The target is a bacterial transcriptional regulator of the XRE family, possibly a single domain of the full protein. The site, approached here with a nanobody, is formed by two helical stretches and a short loop.

Target sequence: MFGDYFKELRKSKDVTQKQIADAIGKSTMLISGIETGKNGPFTEADLESVSEVLSLSEVEKKQLFIEAAKAKGTLPIHLLDYVIKHDEVFCLLEILAQRKLEGTSLTEIVRYAKEIE

Starting nanobody: DVQLVESGGGLVQPGGSLRLSCAYSGSLSKNYVIDWYRQAPGKERELVAGIAYDENSPADSTNYADSVKGRFTISRDSAKNTVYLQMNSLKPEDTAVYYCNAFFVNGVVAYEYWGQGTQVTVSS

Here is the predicted structure of the unmutated complex.
């Protein structure tokens, strides 16, 4: 899952497994294992270097970190730190999940959050 | 990149009608909101009407500002990639530049696009 996503992202940037491996000081065998799903996704420390090698935009980098965290069943570290410090965020998540909000209902909540002053 | 083009504005007498169109180019998300806003000179931009599309819902969700309820109707034509604002019983206070807005999430990023606006003038 992460492996397929990462493989397609890497190929889209015309970057080899060796270039990734060299940038993070690891073997190409490790990179191949990540892409096939034999290995877990990159650490966030390695993802910083991977993002640089791939010349990712801010949006692409954010998505890469999210995909890696999802494959580990968690959030990116900075989001996890934010969530655990704010009871209101837990309450919001409980409400969203209990009501099974999805689609444009979630979209409107995102817009509201973006527009609060 | 998404582009929004408004049309259908103009000069109309009080009590008249206009239909505004917002044509969008490009691919929106599986779920999106298209809103009409308006801004009169010296005033803040205000929401007029909105329509929400969800590919898994049988019907669009609509909402209206109190000042236009019963007079304005928002609708969507998916075949034409266009959202309409039917404006009836127009009043001088409806005079404004009307803007189309699209808001959606794709991946983990929120996107917002604005059209350039179309002038509506209601005058005797």
């Amino acid at each position: 899952m992460f492996g397929d996503y990462f493989k397609e992202l890497r190929k889209s940037k015309d970057v080899t497994q060796k270039q990734i491996a060299d940038a993070i000081g690891k073997s190409t065998m490790l990179i191949s294992g990540i892409e096939t799903g034999k290995n877990g996704p990159f650490t966030e420390a390695d993802l910083e270097s991977v993002s640089e090698v791939l010349s990712l935009s801010e949006v692409e980098k954010k998505q890469l970190f999210i995909e890696a965290a999802k494959a580990k069943g968690t959030l990116p570290i900075h989001l996890l730190d934010y969530v655990i410090k704010h009871d209101e965020v837990f309450c919001l998540l409980e409400i969203l999940a209990q009501r099974k909000l999805e689609g444009t209902s979630l979209t409107e909540i995102v817009r509201y959050a973006k527009e609060i002053e | 990149d998404v582009q929004l083009v408004e049309s259908g504005g103009g000069l109309v007498q009080p009590g008249g009608s206009l239909r505004l169109s917002c044509a969008y180019s490009g691919s929106l998300s599986k779920n999106y909101v298209i809103d009409w806003y308006r801004q009169a000179p010296g005033k803040e931009r205000e929401l007029v009407a909105g329509i929400a599309y969800d590919e898994n819902s049988p019907a669009d969700s609509t909402n209206y500002a109190d000042s236009v309820k019963g007079r304005f109707t928002i609708s969507r034509d998916s075949a034409k990639n266009t959202v309409y604002l039917q404006m009836n019983s127009l009043k001088p206070e409806d005079t404004a530049v009307y803007y189309c807005n699209a808001f959606f999430v794709n991946g983990v990023v929120a996107y917002e696009y604005w059209g350039q606006g179309t002038q509506v003038t209601v005058s005797s």

Residues are numbered sequentially along each chain, without an antibody numbering scheme. All structures were predicted, and every effect on binding was judged from the modelled interface rather than measured. The starting nanobody served as the first lead.

## Candidate 1

D35E changed a CDR1 aspartate that formed a salt bridge with target R111, and F103Q replaced a CDR3 ring lying against target T107, V110, R111 and K114. The candidate scored below the start and was dropped. E35 kept the bridge but approached the like-charged target E108, while Q103 touched only R111, hydrogen-bonding to it. Repulsion and lost packing may both have contributed.

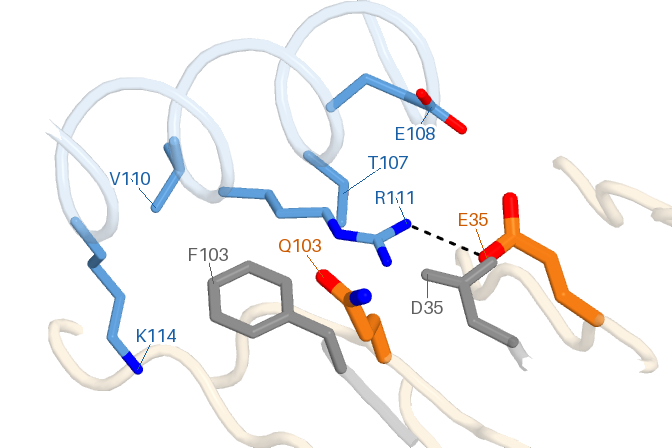
F103Q and D35E near target T107, E108, V110, R111 and K114, with old side chains gray, new ones orange and target residues blue. Here and below, any dashes link polar atoms that lie close in one sampled model; some don't hold up in repeat predictions, and the text doesn't count them.

## Candidate 2

In CDR2, A52R replaced an alanine touching target T104, and D54E lengthened an aspartate hydrogen-bonded to that threonine's backbone. The predicted effect was positive, making this the current lead. R52 kept its contact and added a salt bridge to target E108. E54 retained the backbone bond, bonded to T104's side chain too, and rested against target G103 and T104. Longer reach plausibly helped at either position.

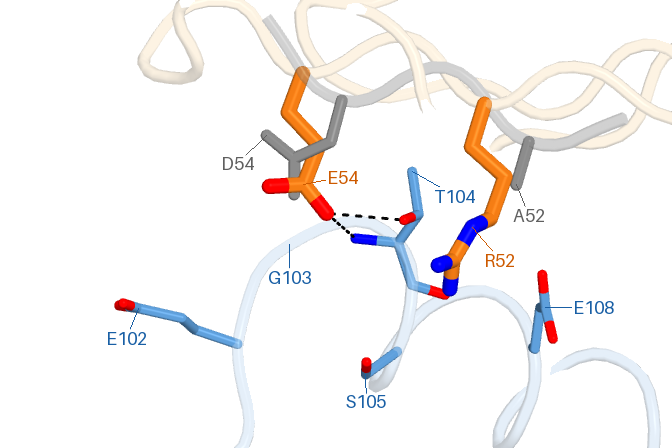
D54E and A52R with target G103, T104 and E108.

## Candidate 3

Two CDR3 residues grew: N101W, where asparagine hydrogen-bonded to target R111, and V105I, where valine touched target V110. The pair ranked far worse and was discarded. I105 preserved its contact, whereas W101 leaned on R111 without the bond, suggesting that a bulky ring suited this polar spot poorly.

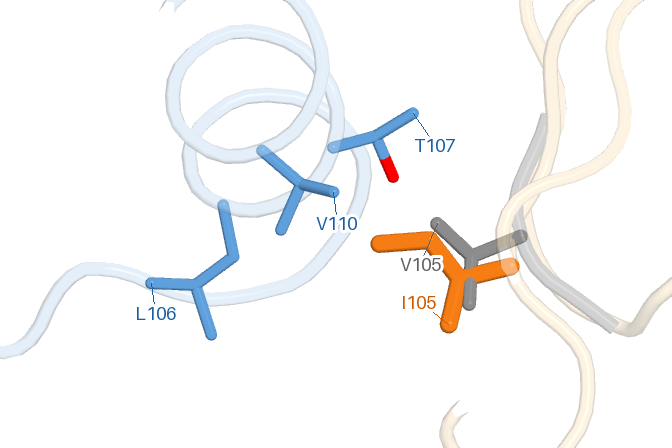
V105I with target L106, T107 and V110.

## Candidate 4

N106S altered a CDR3 residue with no stable contact. V108Y replaced a valine that touched target K62, Q63 and I66 and hydrogen-bonded to Q63 through its backbone. This better predicted binder became the current lead. Y108 gave up K62 and the backbone bond but stretched across target Q63, I66, E67 and K70, hydrogen-bonding to E67 and K70. With S106 still unengaged, the tyrosine's ring and hydroxyl were the likelier cause.

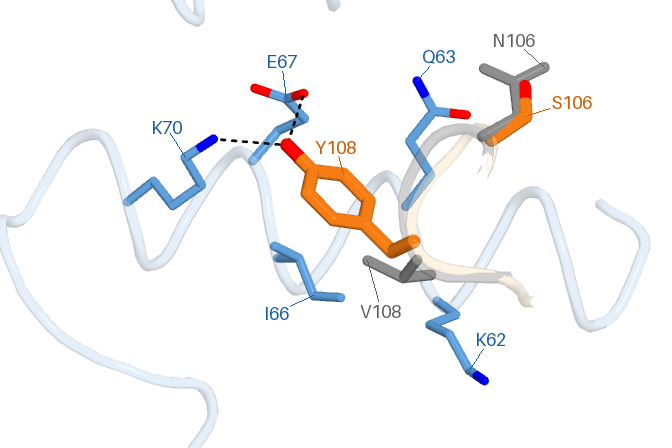
V108Y and N106S with target K62, Q63, I66, E67 and K70.

## Candidate 5

N31Q and V33Q placed glutamines in CDR1, where the old residues touched target G103 and T104, respectively. The combination was computed to be unfavorable and was not kept. Q31 added a hydrogen bond to the backbone of target T104, and Q33 shifted to target T107 and bonded to R111. These contacts did not explain the decline, although burying polar groups can cost more than their new bonds repay.

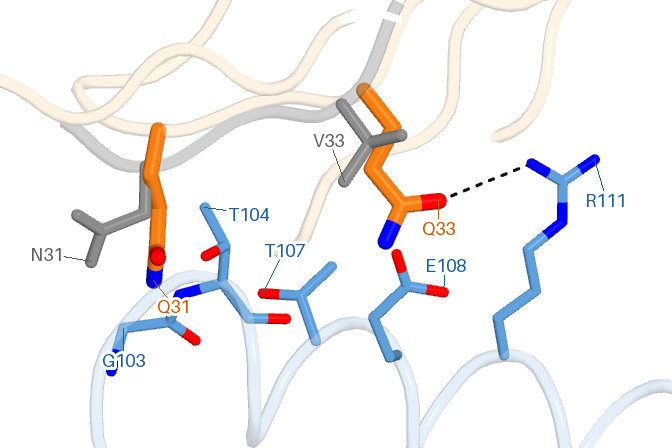
V33Q and N31Q with target G103, T104, T107 and R111.

## Candidate 6

S57Y changed a CDR2 serine with no lasting contact, while Y108I removed the tyrosine bonded to target E67 and K70. The candidate ranked worse, so the current lead stood. Y57 found no partner, and I108 fell back to the original valine's contacts. Losing the tyrosine's reach probably mattered most.

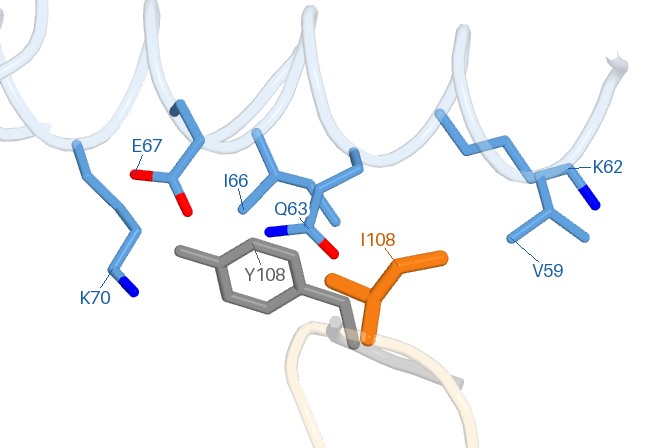
Y108I with target K62, Q63, I66, E67 and K70.

## Candidate 7

E54N replaced the glutamate at target G103 and T104, and F103D replaced the ring spanning target T107, V110, R111 and K114. The predicted effect was negative, and neither was retained. N54 kept its hydrogen bonds but lost target G103. D103 formed a salt bridge with target R111 yet left the rest of the patch, while binder N101 and V105 also lost contacts. A charge pair seemed a poor substitute for broad packing.

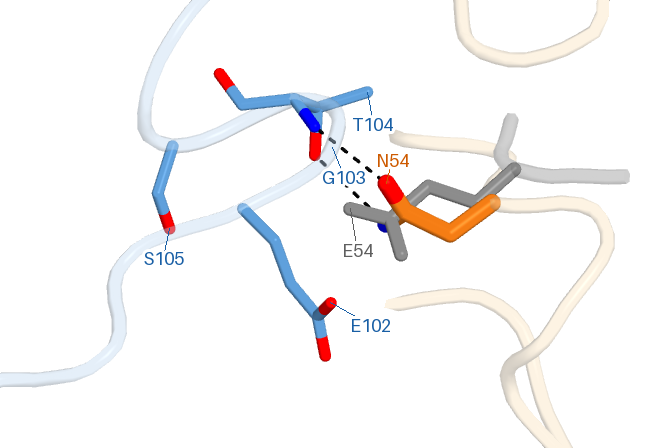
E54N with target E102, G103, T104 and S105.

## Candidate 8

N31Q, at the asparagine beside target G103, was paired with Y108I, at the tyrosine spanning target Q63 to K70. This poorer predicted binder was set aside. Q31 gained a bond to the backbone of target G103, but I108 again missed E67 and K70, the more likely source of the loss.

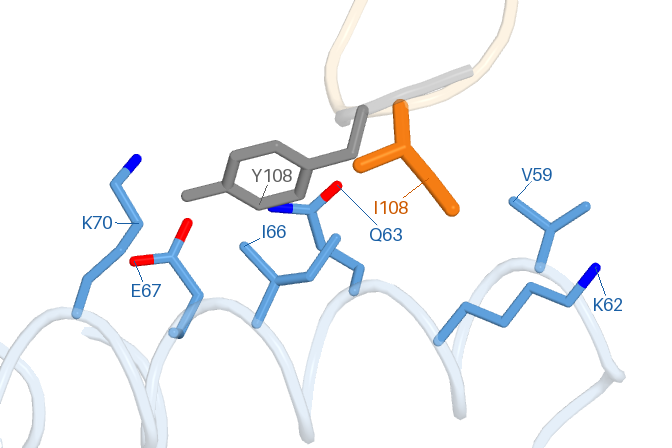
Y108I with target Q63, I66, E67 and K70.

## Candidate 9

V33L enlarged the CDR1 valine touching target T104, and G107A added a methyl group to a CDR3 glycine that grazed target Q63. The candidate scored above the current lead and replaced it. A107 remained marginal, but L33 now lay against target T104, T107, E108 and R111. Leucine probably filled space along the helix, where even charged side chains offer nonpolar stems.

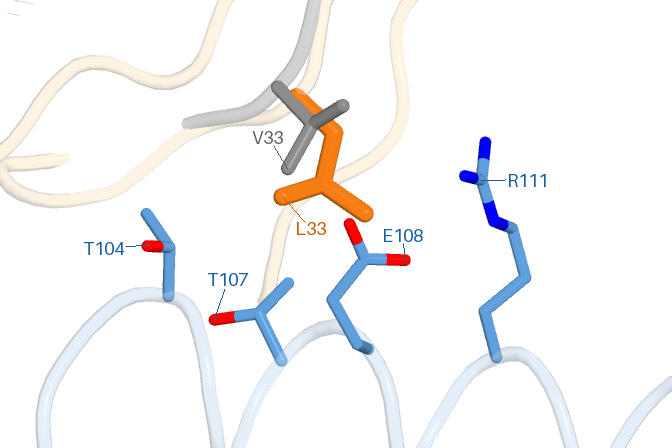
V33L with target T104, T107, E108 and R111.

## Candidate 10

L33A shortened that leucine, and F103I replaced the ring covering target T107, V110, R111 and K114. The pair was computed to be strongly unfavorable and was dropped. A33 only brushed target E108, I103 lost target V110 and K114, and binder D35 came near the like-charged E108. Both replacements were nonpolar, so size and shape apparently counted.

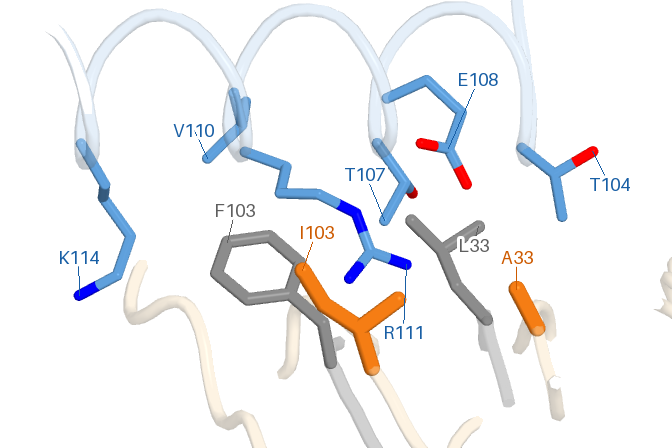
F103I and L33A with target T104, T107, E108, V110, R111 and K114.

## Candidate 11

E54D shortened the glutamate bonded to target T104, while Y108I removed the tyrosine bonded to target E67 and K70. Ranking far worse, the candidate went no further. D54 scarcely reached the loop, and I108 held only target K62 and I66. Loosening separate parts of the interface together may explain the size of the drop.

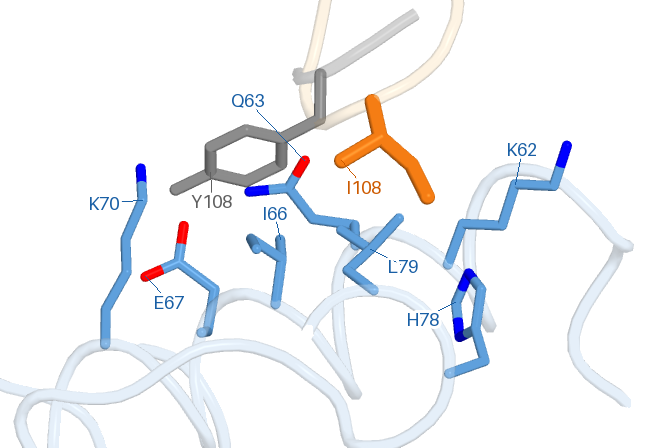
Y108I with target K62, Q63, I66, E67 and K70.

## Candidate 12

L33W put tryptophan in place of the leucine nestled between target T104 and R111, and Y108R put arginine in place of the tyrosine spanning target Q63 to K70. The result scored far below the current lead and was discarded. The nanobody could not be placed reliably, so crowding by tryptophan or repulsion from target K70 remained conjecture.

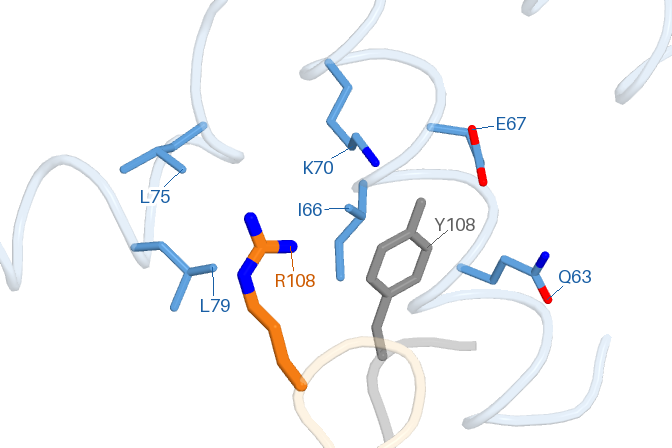
Y108R, with the variant laid onto the earlier design's pose, near target Q63, I66, E67 and K70.

## Candidate 13

D35P replaced the aspartate paired with target R111, and V105M the valine touching target V110. The predicted effect was strongly negative, leaving the current lead in place. M105 kept its contact, but P35 hardly met R111, which instead engaged binder Y37 and E112. The lost salt bridge, or proline's disturbance of the backbone, was a plausible cause.

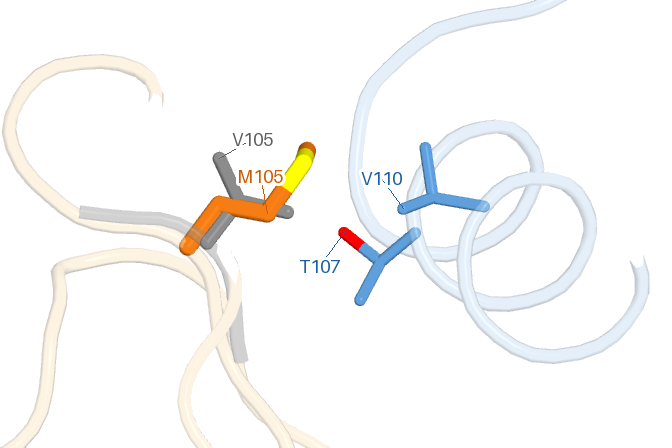
V105M with target T107 and V110.

## Candidate 14

V105I and V109A changed CDR3 valines that touched target V110 and V59, respectively. The candidate ranked about the same and was not adopted. I105 added target T107, while A109 lost steady contact. Either both effects were small or they cancelled. This tolerance of isoleucine pointed toward N101W as the trouble in candidate 3.

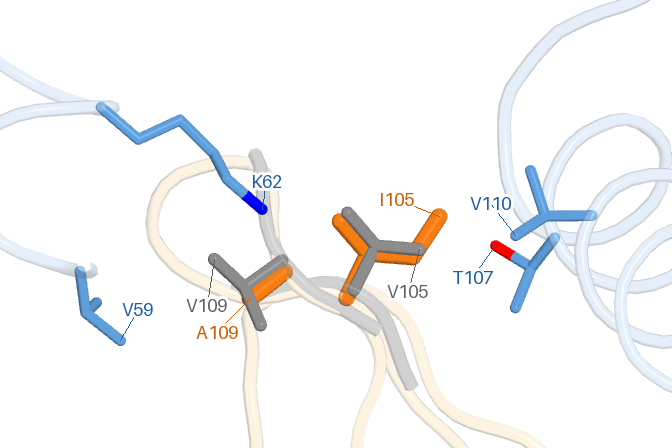
V105I and V109A with target V59, K62, T107 and V110.

## Candidate 15

Y32F altered a CDR1 tyrosine that skimmed target T104, and E54D shortened the glutamate bonded to it. The predicted effect was neutral, so the current lead stayed. F32 remained peripheral, and D54 kept just the backbone bond. Glutamate's extra contacts thus seemed dispensable, hinting that R52 mattered more in candidate 2.

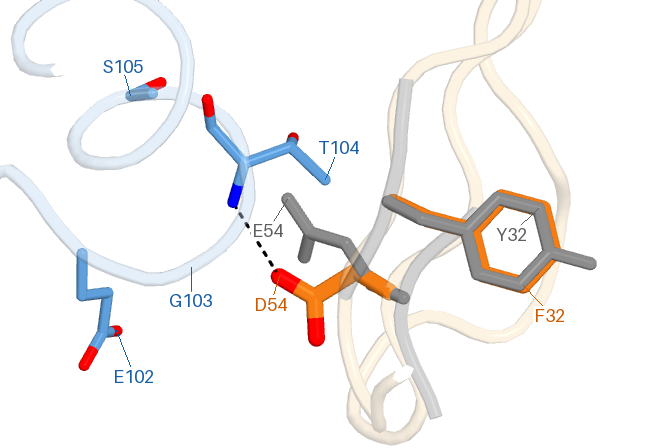
E54D and Y32F with target G103, T104 and S105.

## Candidate 16

V109I enlarged the valine against target V59, and Y111R replaced a CDR3 tyrosine that only grazed it. The candidate scored level with the current lead and was not carried forward. I109 shifted to target K62, and the new arginine found no stable partner, consistent with a permissive edge of the interface.

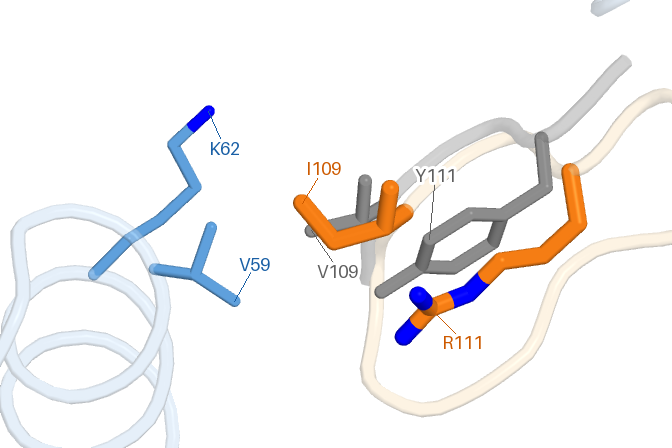
V109I and Y111R with target V59 and K62.

## Candidate 17

L33I reshaped the leucine touching target T104, T107, E108 and R111, while Y108V restored valine in place of the tyrosine bonded to target E67 and K70. This was a poorer predicted binder and was dropped. I33 lost T104, and V108 touched only target K62 and I66. Reduced reach at either position could have been responsible.

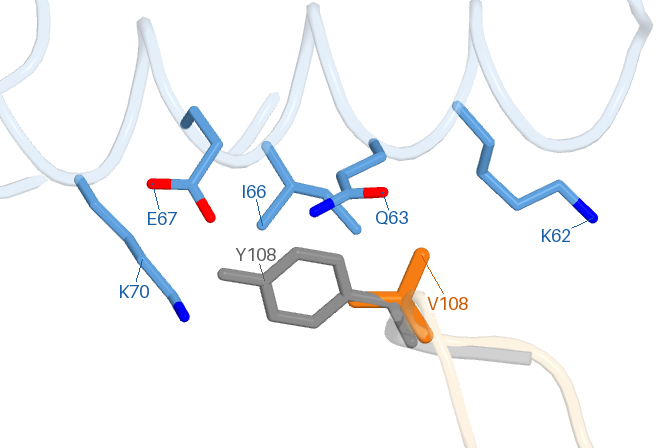
Y108V with target K62, Q63, I66, E67 and K70.

## Candidate 18

A107G reverted the alanine grazing target Q63, and V109T added a hydroxyl where valine touched target V59. The ranking was essentially unchanged, and the current lead remained. Glycine still brushed Q63, while T109 kept V59 and hydrogen-bonded to target K62. The apparent indifference to glycine supported V33L as the useful mutation in candidate 9.

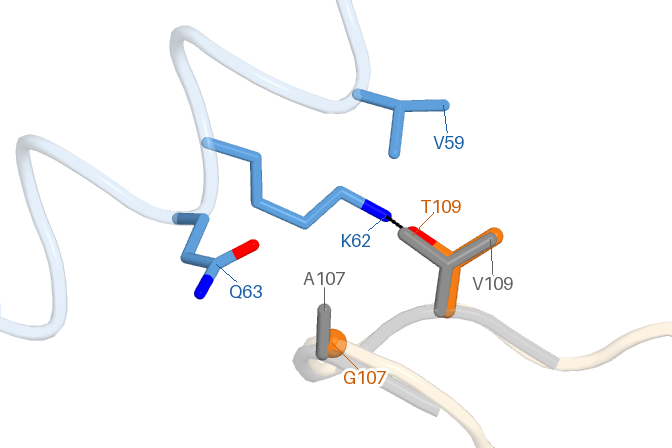
V109T and A107G with target V59, K62 and Q63.

## What this target wants

Candidate 9 was the best overall, carrying V33L, A52R, D54E, N106S, G107A and V108Y. It ranked far better than the start, with a confidently predicted interface.

Final nanobody: DVQLVESGGGLVQPGGSLRLSCAYSGSLSKNYLIDWYRQAPGKERELVAGIRYEENSPADSTNYADSVKGRFTISRDSAKNTVYLQMNSLKPEDTAVYYCNAFFVSAYVAYEYWGQGTQVTVSS

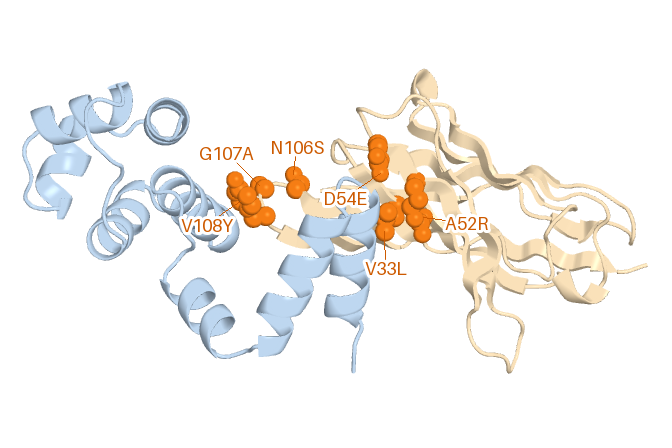
The final complex, with the target pale blue, the binder pale orange and side chains that differ from the start as orange spheres.

Because mutations came in pairs, individual roles were inferred. The predictions favored broad packing on the target helix running from T104 to K114, supplied by leucine at binder position 33 and phenylalanine at 103. Around these they favored complementary charges: binder R52 for target E108, and binder D35 for target R111. On the other helix, they favored tyrosine at binder position 108, covering target I66 while hydrogen-bonding to E67 and K70.

Binder position 54 accepted either acid when it bonded to the backbone of target T104. Position 105 tolerated valine or isoleucine, and 32, 107, 109 and 111 appeared permissive. The predictions argued against giving up the aromatic rings at binder positions 103 and 108, placing tiny, polar or very bulky residues at 33, and introducing tryptophan at 101 or proline at 35. Added hydrogen bonds were no guarantee of better predicted binding, particularly when packing was lost.